The target was anti-sigma B factor from Franconibacter.

Target sequence: MNGSVTFPAALSALPDIAQWLAQHMAPLPVDDAWRYALDLAVCEAAANIIRHALNEQSDCVFSVSFERQPDEVRVEFTDRGAPMPEGAIQRAWNKIGSDSEMDLESGRGVMLILLSVDEFNIARQDGENHTTLIKRTDY

Starting binder sequence: EEEEEEEEEEEEEEREADSEAEIFMLRRRIRFLIIMYATDRNEEAVIELLRYLVDEARENLHEAKSDADVARLKYILGALKLLIKAHKR

Predicted structure:
């Protein structure tokens, strides 16, 4: 279960990704709120990759992996699409902490990810985007 | 004529696929935000995101082409409006 799986860059893959994730989460000793939060974060990250990194080019693919560690779960996406627009994560953090409602269109999926998991990072190395989601399982 | 009919079918299928994916994501967003609202975590941010989801649901409802999608969106929109109203007390 530590290997990666591949999905096409099509939004129609989202239910399959959600089902894949549910199978990996099933043995975890966590409650439904935790499961729904990770489900949302993974689906938002996948949608972001499909729409923005790969531009819904369904002959393109991305991979996702699930890893259980002692105190956390780690989900990592890999794609060779376009890099994340600079500052998008920071802008989402700024929206969460401000009264400005007028700028909510940018980064809304990123804001939901930041609210649902403990760490969210996108790094680019060797022409690949690596999107990492970490949610702690310790209380 | 045949090309025009095929082009219209392709456009309709693309709009239906996009609508299904948007409703899929909207249901998950709503489910998560309801849970966050119930736990009071980041209440102001949650309410701002709920207001955004109302606008998104209205846009999807305006563009929806099937009766099933219209019914789902109307139910979602009603539930969202009630949550936002309850928060203002």
């Amino acid at each position: 279960m530590n290997g990666s799986v591949t999905f096409p860059a099509a939004l129609s893959a989202l239910p399959d990704i959600a089902q894949w994730l549910a199978q990996h989460m099933a043995p975890l000793p966590v409650d439904d709120a935790w499961r729904y939060a990770l489900d949302l974060a993974v689906c938002e990250a996948a949608a972001n990759i499909i729409r923005h990194a790969l531009n819904e080019q369904s002959d393109c693919v991305f991979s996702v992996s699930f890893e259980r560690q002692p105190d956390e779960v780690r989900v990592e996406f890999t794609d060779r699409g376009a890099p994340m627009p600079e500052g998008a994560i920071q802008r989402a953090w700024n929206k969460i902490g401000s009264d400005s409602e007028m700028d909510l269109e940018s980064g809304r999926g990123v804001m939901l990810i930041l609210l649902s998991v403990d760490e969210f990072n996108i790094a680019r190395q060797d022409g690949e985007n690596h999107t990492t989601l970490i949610k702690r399982t310790d209380y | 004529e045949e090309e025009e009919e095929e082009e219209e079918e392709e456009e309709e299928e693309e709009r239906e696929a996009d609508s299904e994916a948007e409703i899929f994501m909207l249901r998950r967003r709503i489910r998560f935000l309801i849970i966050m609202y119930a736990t009071d975590r980041n209440e102001e941010a949650v309410i701002e995101l709920l207001r955004y989801l109302v606008d998104e649901a209205r846009e999807n409802l305006h563009e929806a082409k099937s009766d099933a999608d219209v019914a789902r969106l109307k139910y979602i929109l009603g539930a969202l409006k009630l949550l936002i109203k309850a928060h203002k007390r």

All structures and binding outcomes described here were computed rather than measured.

The first candidate, R29T, was flagged for a predicted loss of affinity against the starting design, which served as the reference until bettered. Threonine replaced a long, positive side chain in the binder's first helix. Neither design docked reliably, so no contact explained the loss.

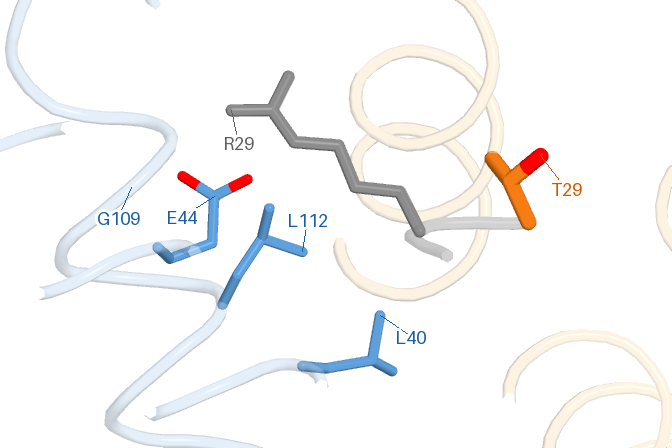
R29T near target Leu40, Glu44 and Leu112, with the old side chain gray, the new one orange and target residues blue. Dashes in these pictures mark polar contacts in a single prediction; a bond that most other predictions lack is treated as absent in the text.

Carrying R31K, L33Y and Y52W, the binder was predicted to bind worse than the reference. The edits kept a positive charge at position 31 and added aromatic bulk to the first two helices. Placement remained uncertain, and no single edit could be blamed.

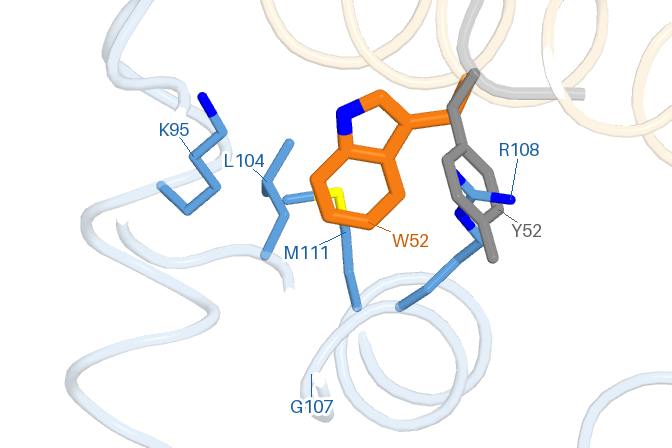
Y52W near target Lys95, Leu104, Arg108 and Met111.

The computed verdict on E22Q and R31I was essentially unchanged binding. Removing two opposite charges from the first helix left the docking unresolved, and the edits were set aside.

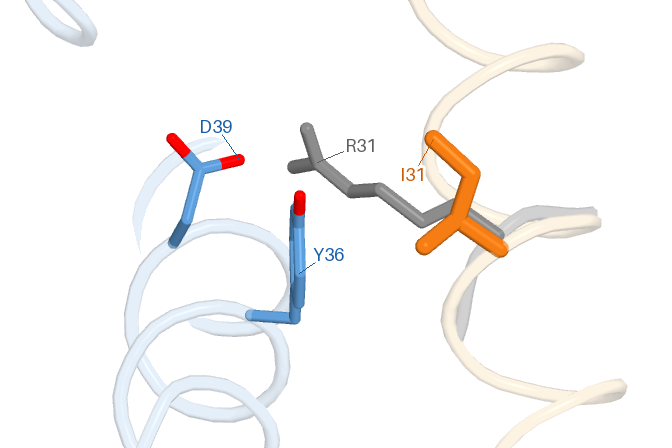
R31I near target Tyr36 and Asp39.

Judged against the reference, F24Y with I35Q diminished predicted binding. Both made hydrophobic positions on the first helix more polar, but there was no dependable complex in which to trace the effect.

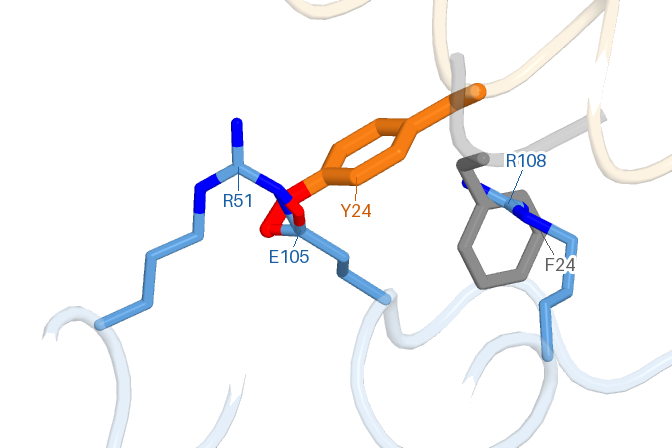
F24Y near target Arg51, Glu105 and Arg108, with the old binder laid onto the new pose.

With F24H and R29T, modelled binding deteriorated. The first helix received a more polar ring and lost a positive charge, while its position on the target stayed unsettled.

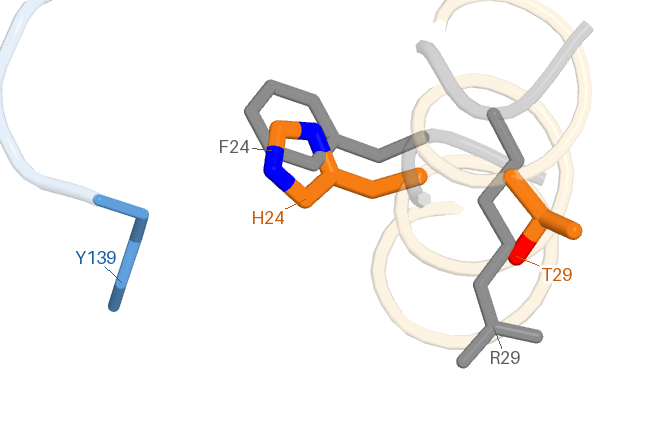
F24H and R29T with target Tyr139, the old binder laid onto the new pose.

E22Q, F24Y and R29Q together signalled a loss of predicted affinity. Two charges became neutral amides and a ring gained a hydroxyl, again without a trustworthy structure to interpret.

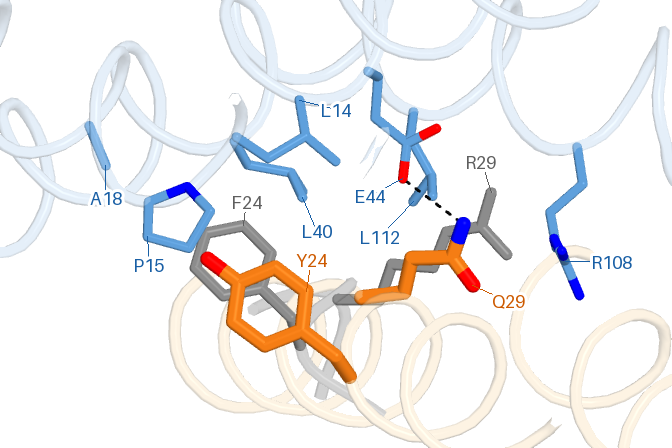
R29Q and F24Y near target Leu14, Pro15, Glu44 and Leu112.

Carrying Y52S, the binder was predicted to bind better and became the reference. It now docked in a credible position, with Ser52 on its second helix grazing target Met102 and Arg108. Such faint contact hardly explained the gain, although a smaller side chain may have helped this particular sequence settle.

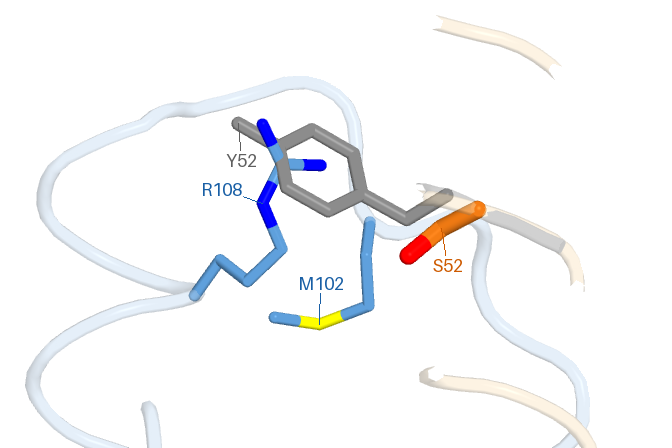
Y52S near target Met102 and Arg108.

The result for M25N and F32L was far poorer predicted binding. In the reference, binder Met25 had rested against target Leu14, Cys43 and Glu44, and binder Phe32 against target Ala37, Leu40, Leu115 and Ser116. The candidate no longer docked reliably. A short amide and a smaller hydrophobe probably filled these sites less well, though their effects were not separated.

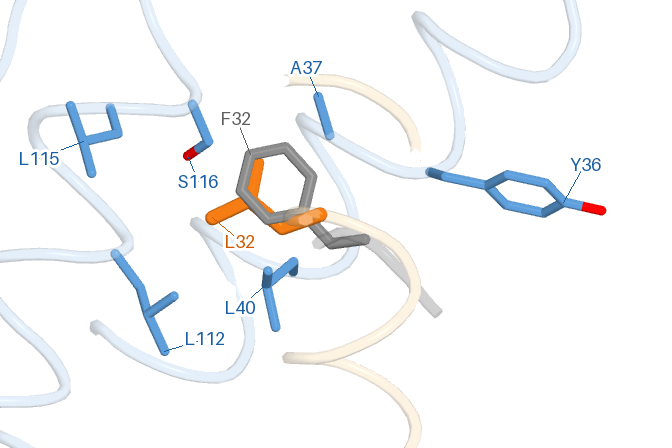
F32L among target Ala37, Leu40, Leu115 and Ser116.

Against the reference, L49W with S52D weakened modelled binding. Binder Leu49, on the second helix, had lain against target Met102 and Leu112, a turn away from binder Ser52. Tryptophan may have crowded that space, or aspartate may have been poorly accommodated; the resulting complex was too uncertain to tell.

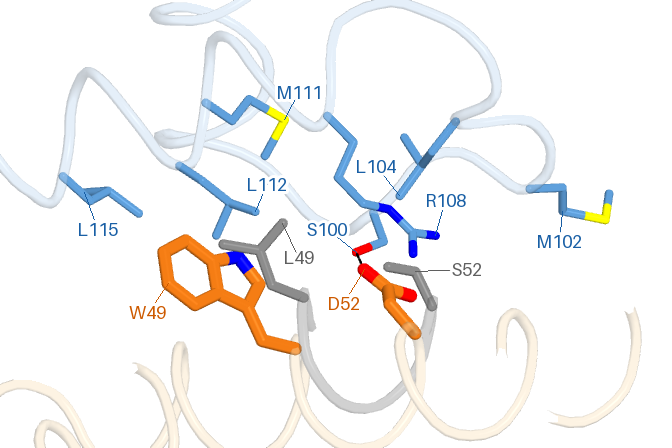
L49W and S52D near target Met102, Arg108 and Leu112.

For R29E and L53Q, predicted binding declined. Binder Arg29 had formed salt bridges with target Glu44 and Glu105 and touched Leu112, despite the target's nearby Arg108. Binder Leu53 had only brushed that arginine. Reliable docking was lost, plausibly because the charge reversal set acid against acid, though glutamine could also have contributed.

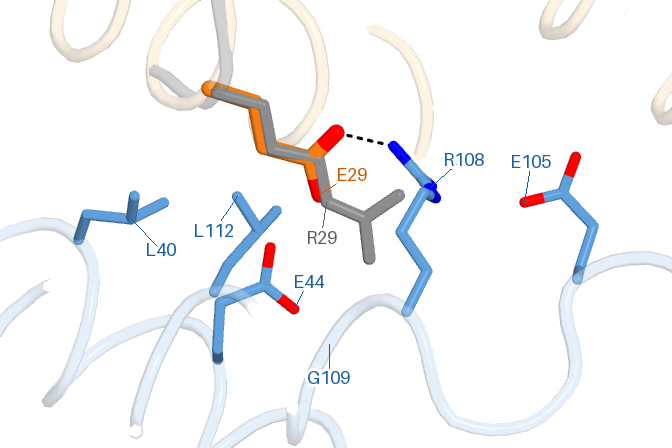
R29E near target Glu44, Glu105, Arg108 and Leu112.

E22D and E56D were flagged for a predicted affinity gain and carried forward. Binder Glu22 had scarcely met target Arg51, whereas Asp22 formed a salt bridge with it. Binder Asp56 kept its predecessor's bridge to target Arg108 without the close approach to target Glu105. Elsewhere, binder Leu49 gained packing against target Arg108, and binder Glu48 no longer lay near target Asp99. The shorter acids apparently matched the target's charges better.

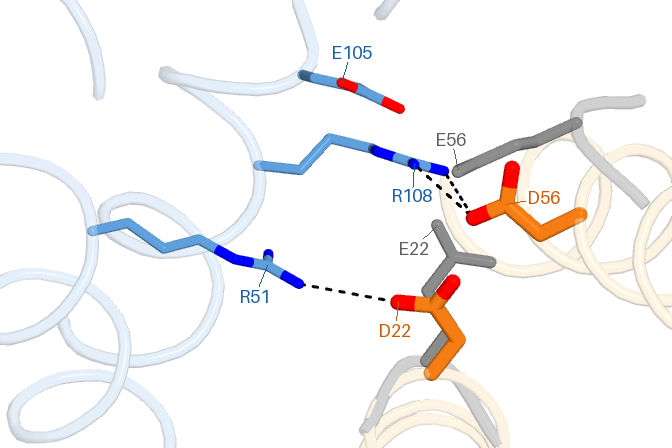
E56D and E22D near target Arg51, Glu105 and Arg108.

With A45L, the binder was expected to bind better than the reference, and the edit was kept. Ala45 on the binder's second helix had just reached target Ile96, while leucine nestled against target Ile96, Met111 and Leu115. This lone edit suggested that covering more of that hydrophobic patch was useful.

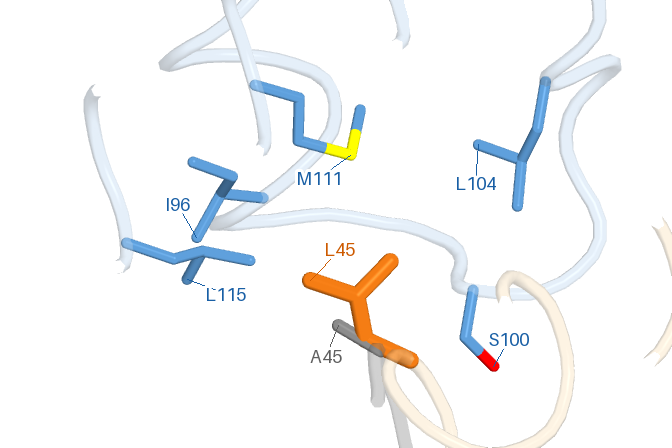
A45L near target Ile96, Met111 and Leu115.

The verdict on L33M was far poorer predicted binding. Leu33 on the binder's first helix had leaned on target Leu112, and with methionine the binder had no dependable placement. Both residues are hydrophobic, so leucine's branched shape probably mattered, either at the interface or within the binder.

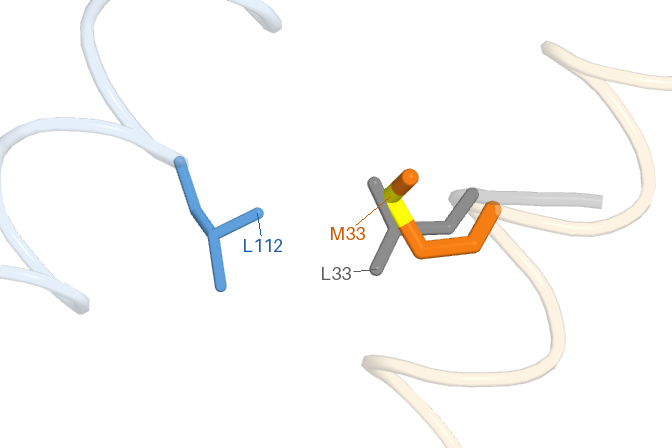
L33M beside target Leu112.

Judged against the reference, D22E with S52E reduced computed binding. Binder position 22 retained its salt bridge to target Arg51, and position 52 exchanged serine's hydrogen bond to target Arg108 for a salt bridge. These contacts did not explain the decline, and an added charge pair was evidently no guarantee of improvement.

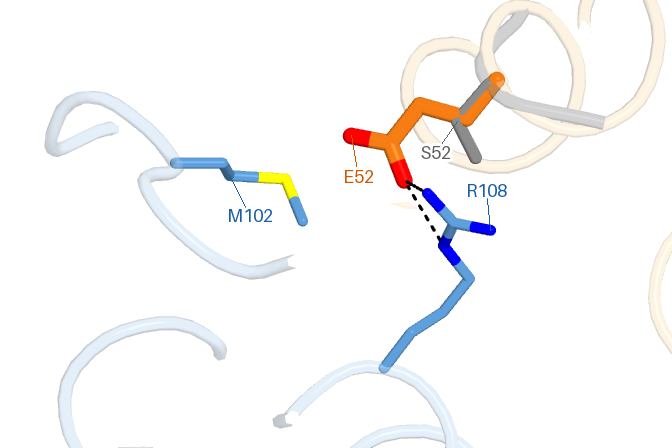
S52E near target Met102 and Arg108.

With R31Q and F32H, predicted binding deteriorated. Binder Gln31 still lay against target Tyr36 but lacked arginine's salt bridge to target Asp39. Binder His32 kept contact with target Ala37 and Leu40 and hydrogen-bonded to Ser116, yet lost phenylalanine's packing against target Leu112 and Leu115. The new hydrogen bond seemed insufficient to repay these losses.

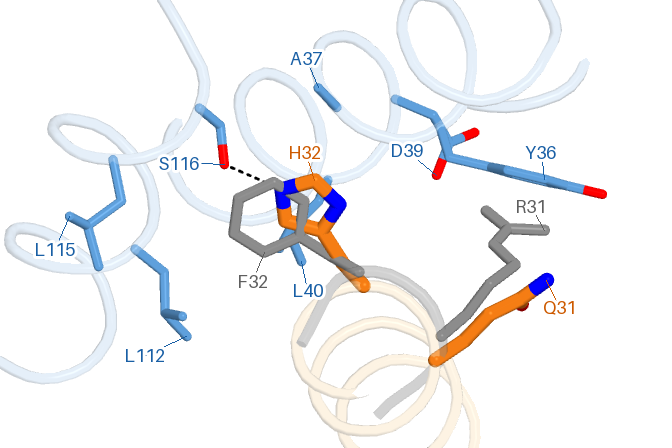
F32H and R31Q near target Tyr36, Asp39, Leu40 and Ser116.

I34A and T39Q registered a predicted affinity gain and entered the reference. Neither first-helix position had touched the target consistently, and afterward binder Gln39 merely skimmed target Ala33. However, Arg41 in the binder's loop gained a hydrogen bond to the backbone of target Leu115, while binder Leu33 lost its packing against target Leu112. The benefit may therefore have come from an indirect adjustment of the fit.

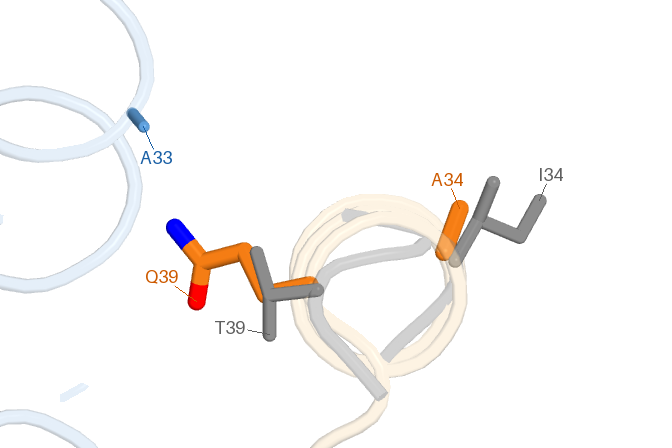
T39Q and I34A with target Ala33.

Carrying R28S, F32M and L45Y, the binder was predicted to bind far worse. Binder Arg28 had lain along target Asp39 and Cys43 and paired with the aspartate's charge, which serine could not do. The other edits removed the Phe32 ring from its largely hydrophobic site and put a bulky phenol where Leu45 had fitted. Docking became unreliable, and any of these changes could have been responsible.

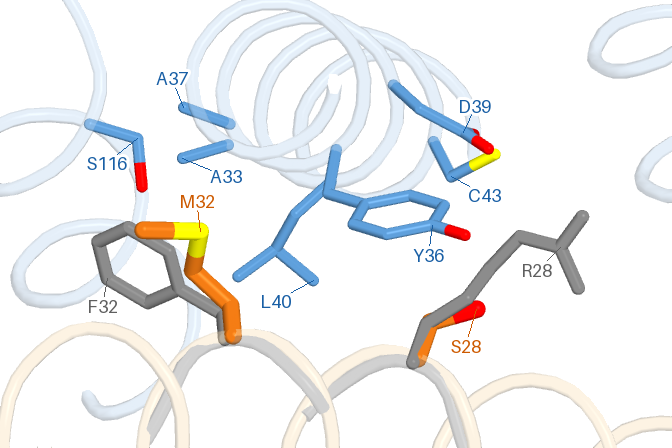
F32M and R28S near target Ala37, Asp39, Leu40 and Cys43.

The outcome for F32K and L53D was much poorer modelled binding. Lysine put a charge where binder Phe32 had sat among target leucines, which was probably costly. Aspartate replaced binder Leu53, which had only grazed target Arg108 but might have supported the binder's fold. No credible complex remained to distinguish these explanations.

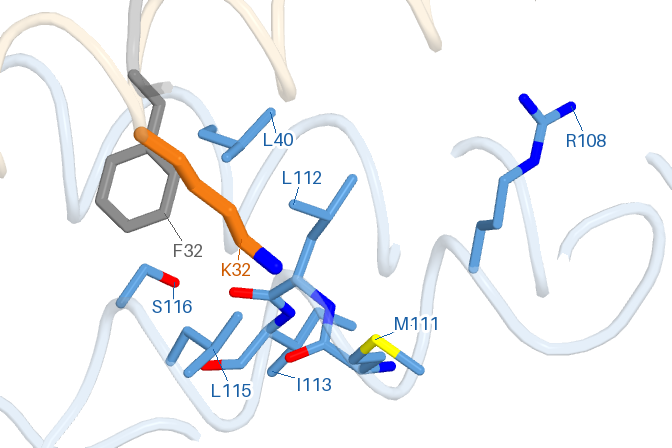
F32K near target Leu40, Leu112 and Leu115, with the candidate laid onto the earlier design's pose.

Judged against the reference, S19I, R29T and S52Y improved predicted binding and were retained. Binder position 19 made no lasting target contact before or after. Binder Thr29 kept arginine's contact with target Leu112, shedding both a salt bridge to target Glu44 and a likely repulsion from target Arg108. Binder Tyr52, like serine, lay against target Leu104 but lacked the hydrogen bond to target Arg108.

Elsewhere, binder Asp18 gained a salt bridge to target Arg51, and binder Glu48 paired with target Lys95 and touched Leu104. Binder Met25 and Phe32 lost packing against target Leu14 and Leu112, respectively. R29T alone had harmed the starting design, and removing Tyr52 had helped it, so the value of these residues apparently depended on the surrounding sequence.

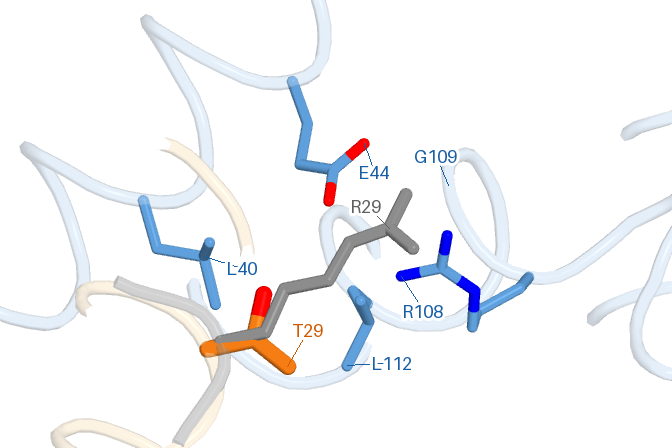
R29T near target Glu44, Arg108 and Leu112.

This candidate was the best overall, with a confidently modelled interface and far better predicted binding than the start.

Final binder sequence: EEEEEEEEEEEEEEREADIEADIFMLRRTIRFLAIMYAQDRNEELVIELLRYLVDDARENLHEAKSDADVARLKYILGALKLLIKAHKR

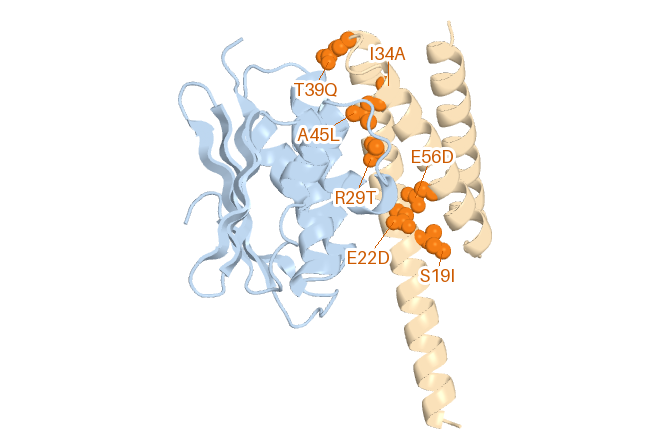
The final complex, with the target pale blue, the binder pale orange and side chains that differ from the start as orange spheres.

The predictions favored a hydrophobic face spread across two binder helices. On the first, the aromatic Phe32 met target Ala37, Leu40, Leu115 and Ser116, while binder Phe24 and Met25 covered the region around target Cys43 and binder Ile35 met target Ala33 and Tyr36. On the second, leucine outperformed alanine at position 45 against target Ile96, Met111 and Leu115, with binder Leu49 alongside. Complementary charges surrounded this face: binder Asp18 and Asp22 for target Arg51, binder Arg28 and Arg31 for target Asp39, binder Glu48 for target Lys95, and binder Asp56 for target Arg108.

The predictions disfavored methionine in place of binder Leu33. They also disfavored every candidate that replaced Phe32, as well as those with glutamate at position 29 or tryptophan at 49, although these edits always came with others. Binder positions 29 and 52 had no fixed preference, and threonine and tyrosine there were favored only as part of a combination made after other parts of the interface had changed.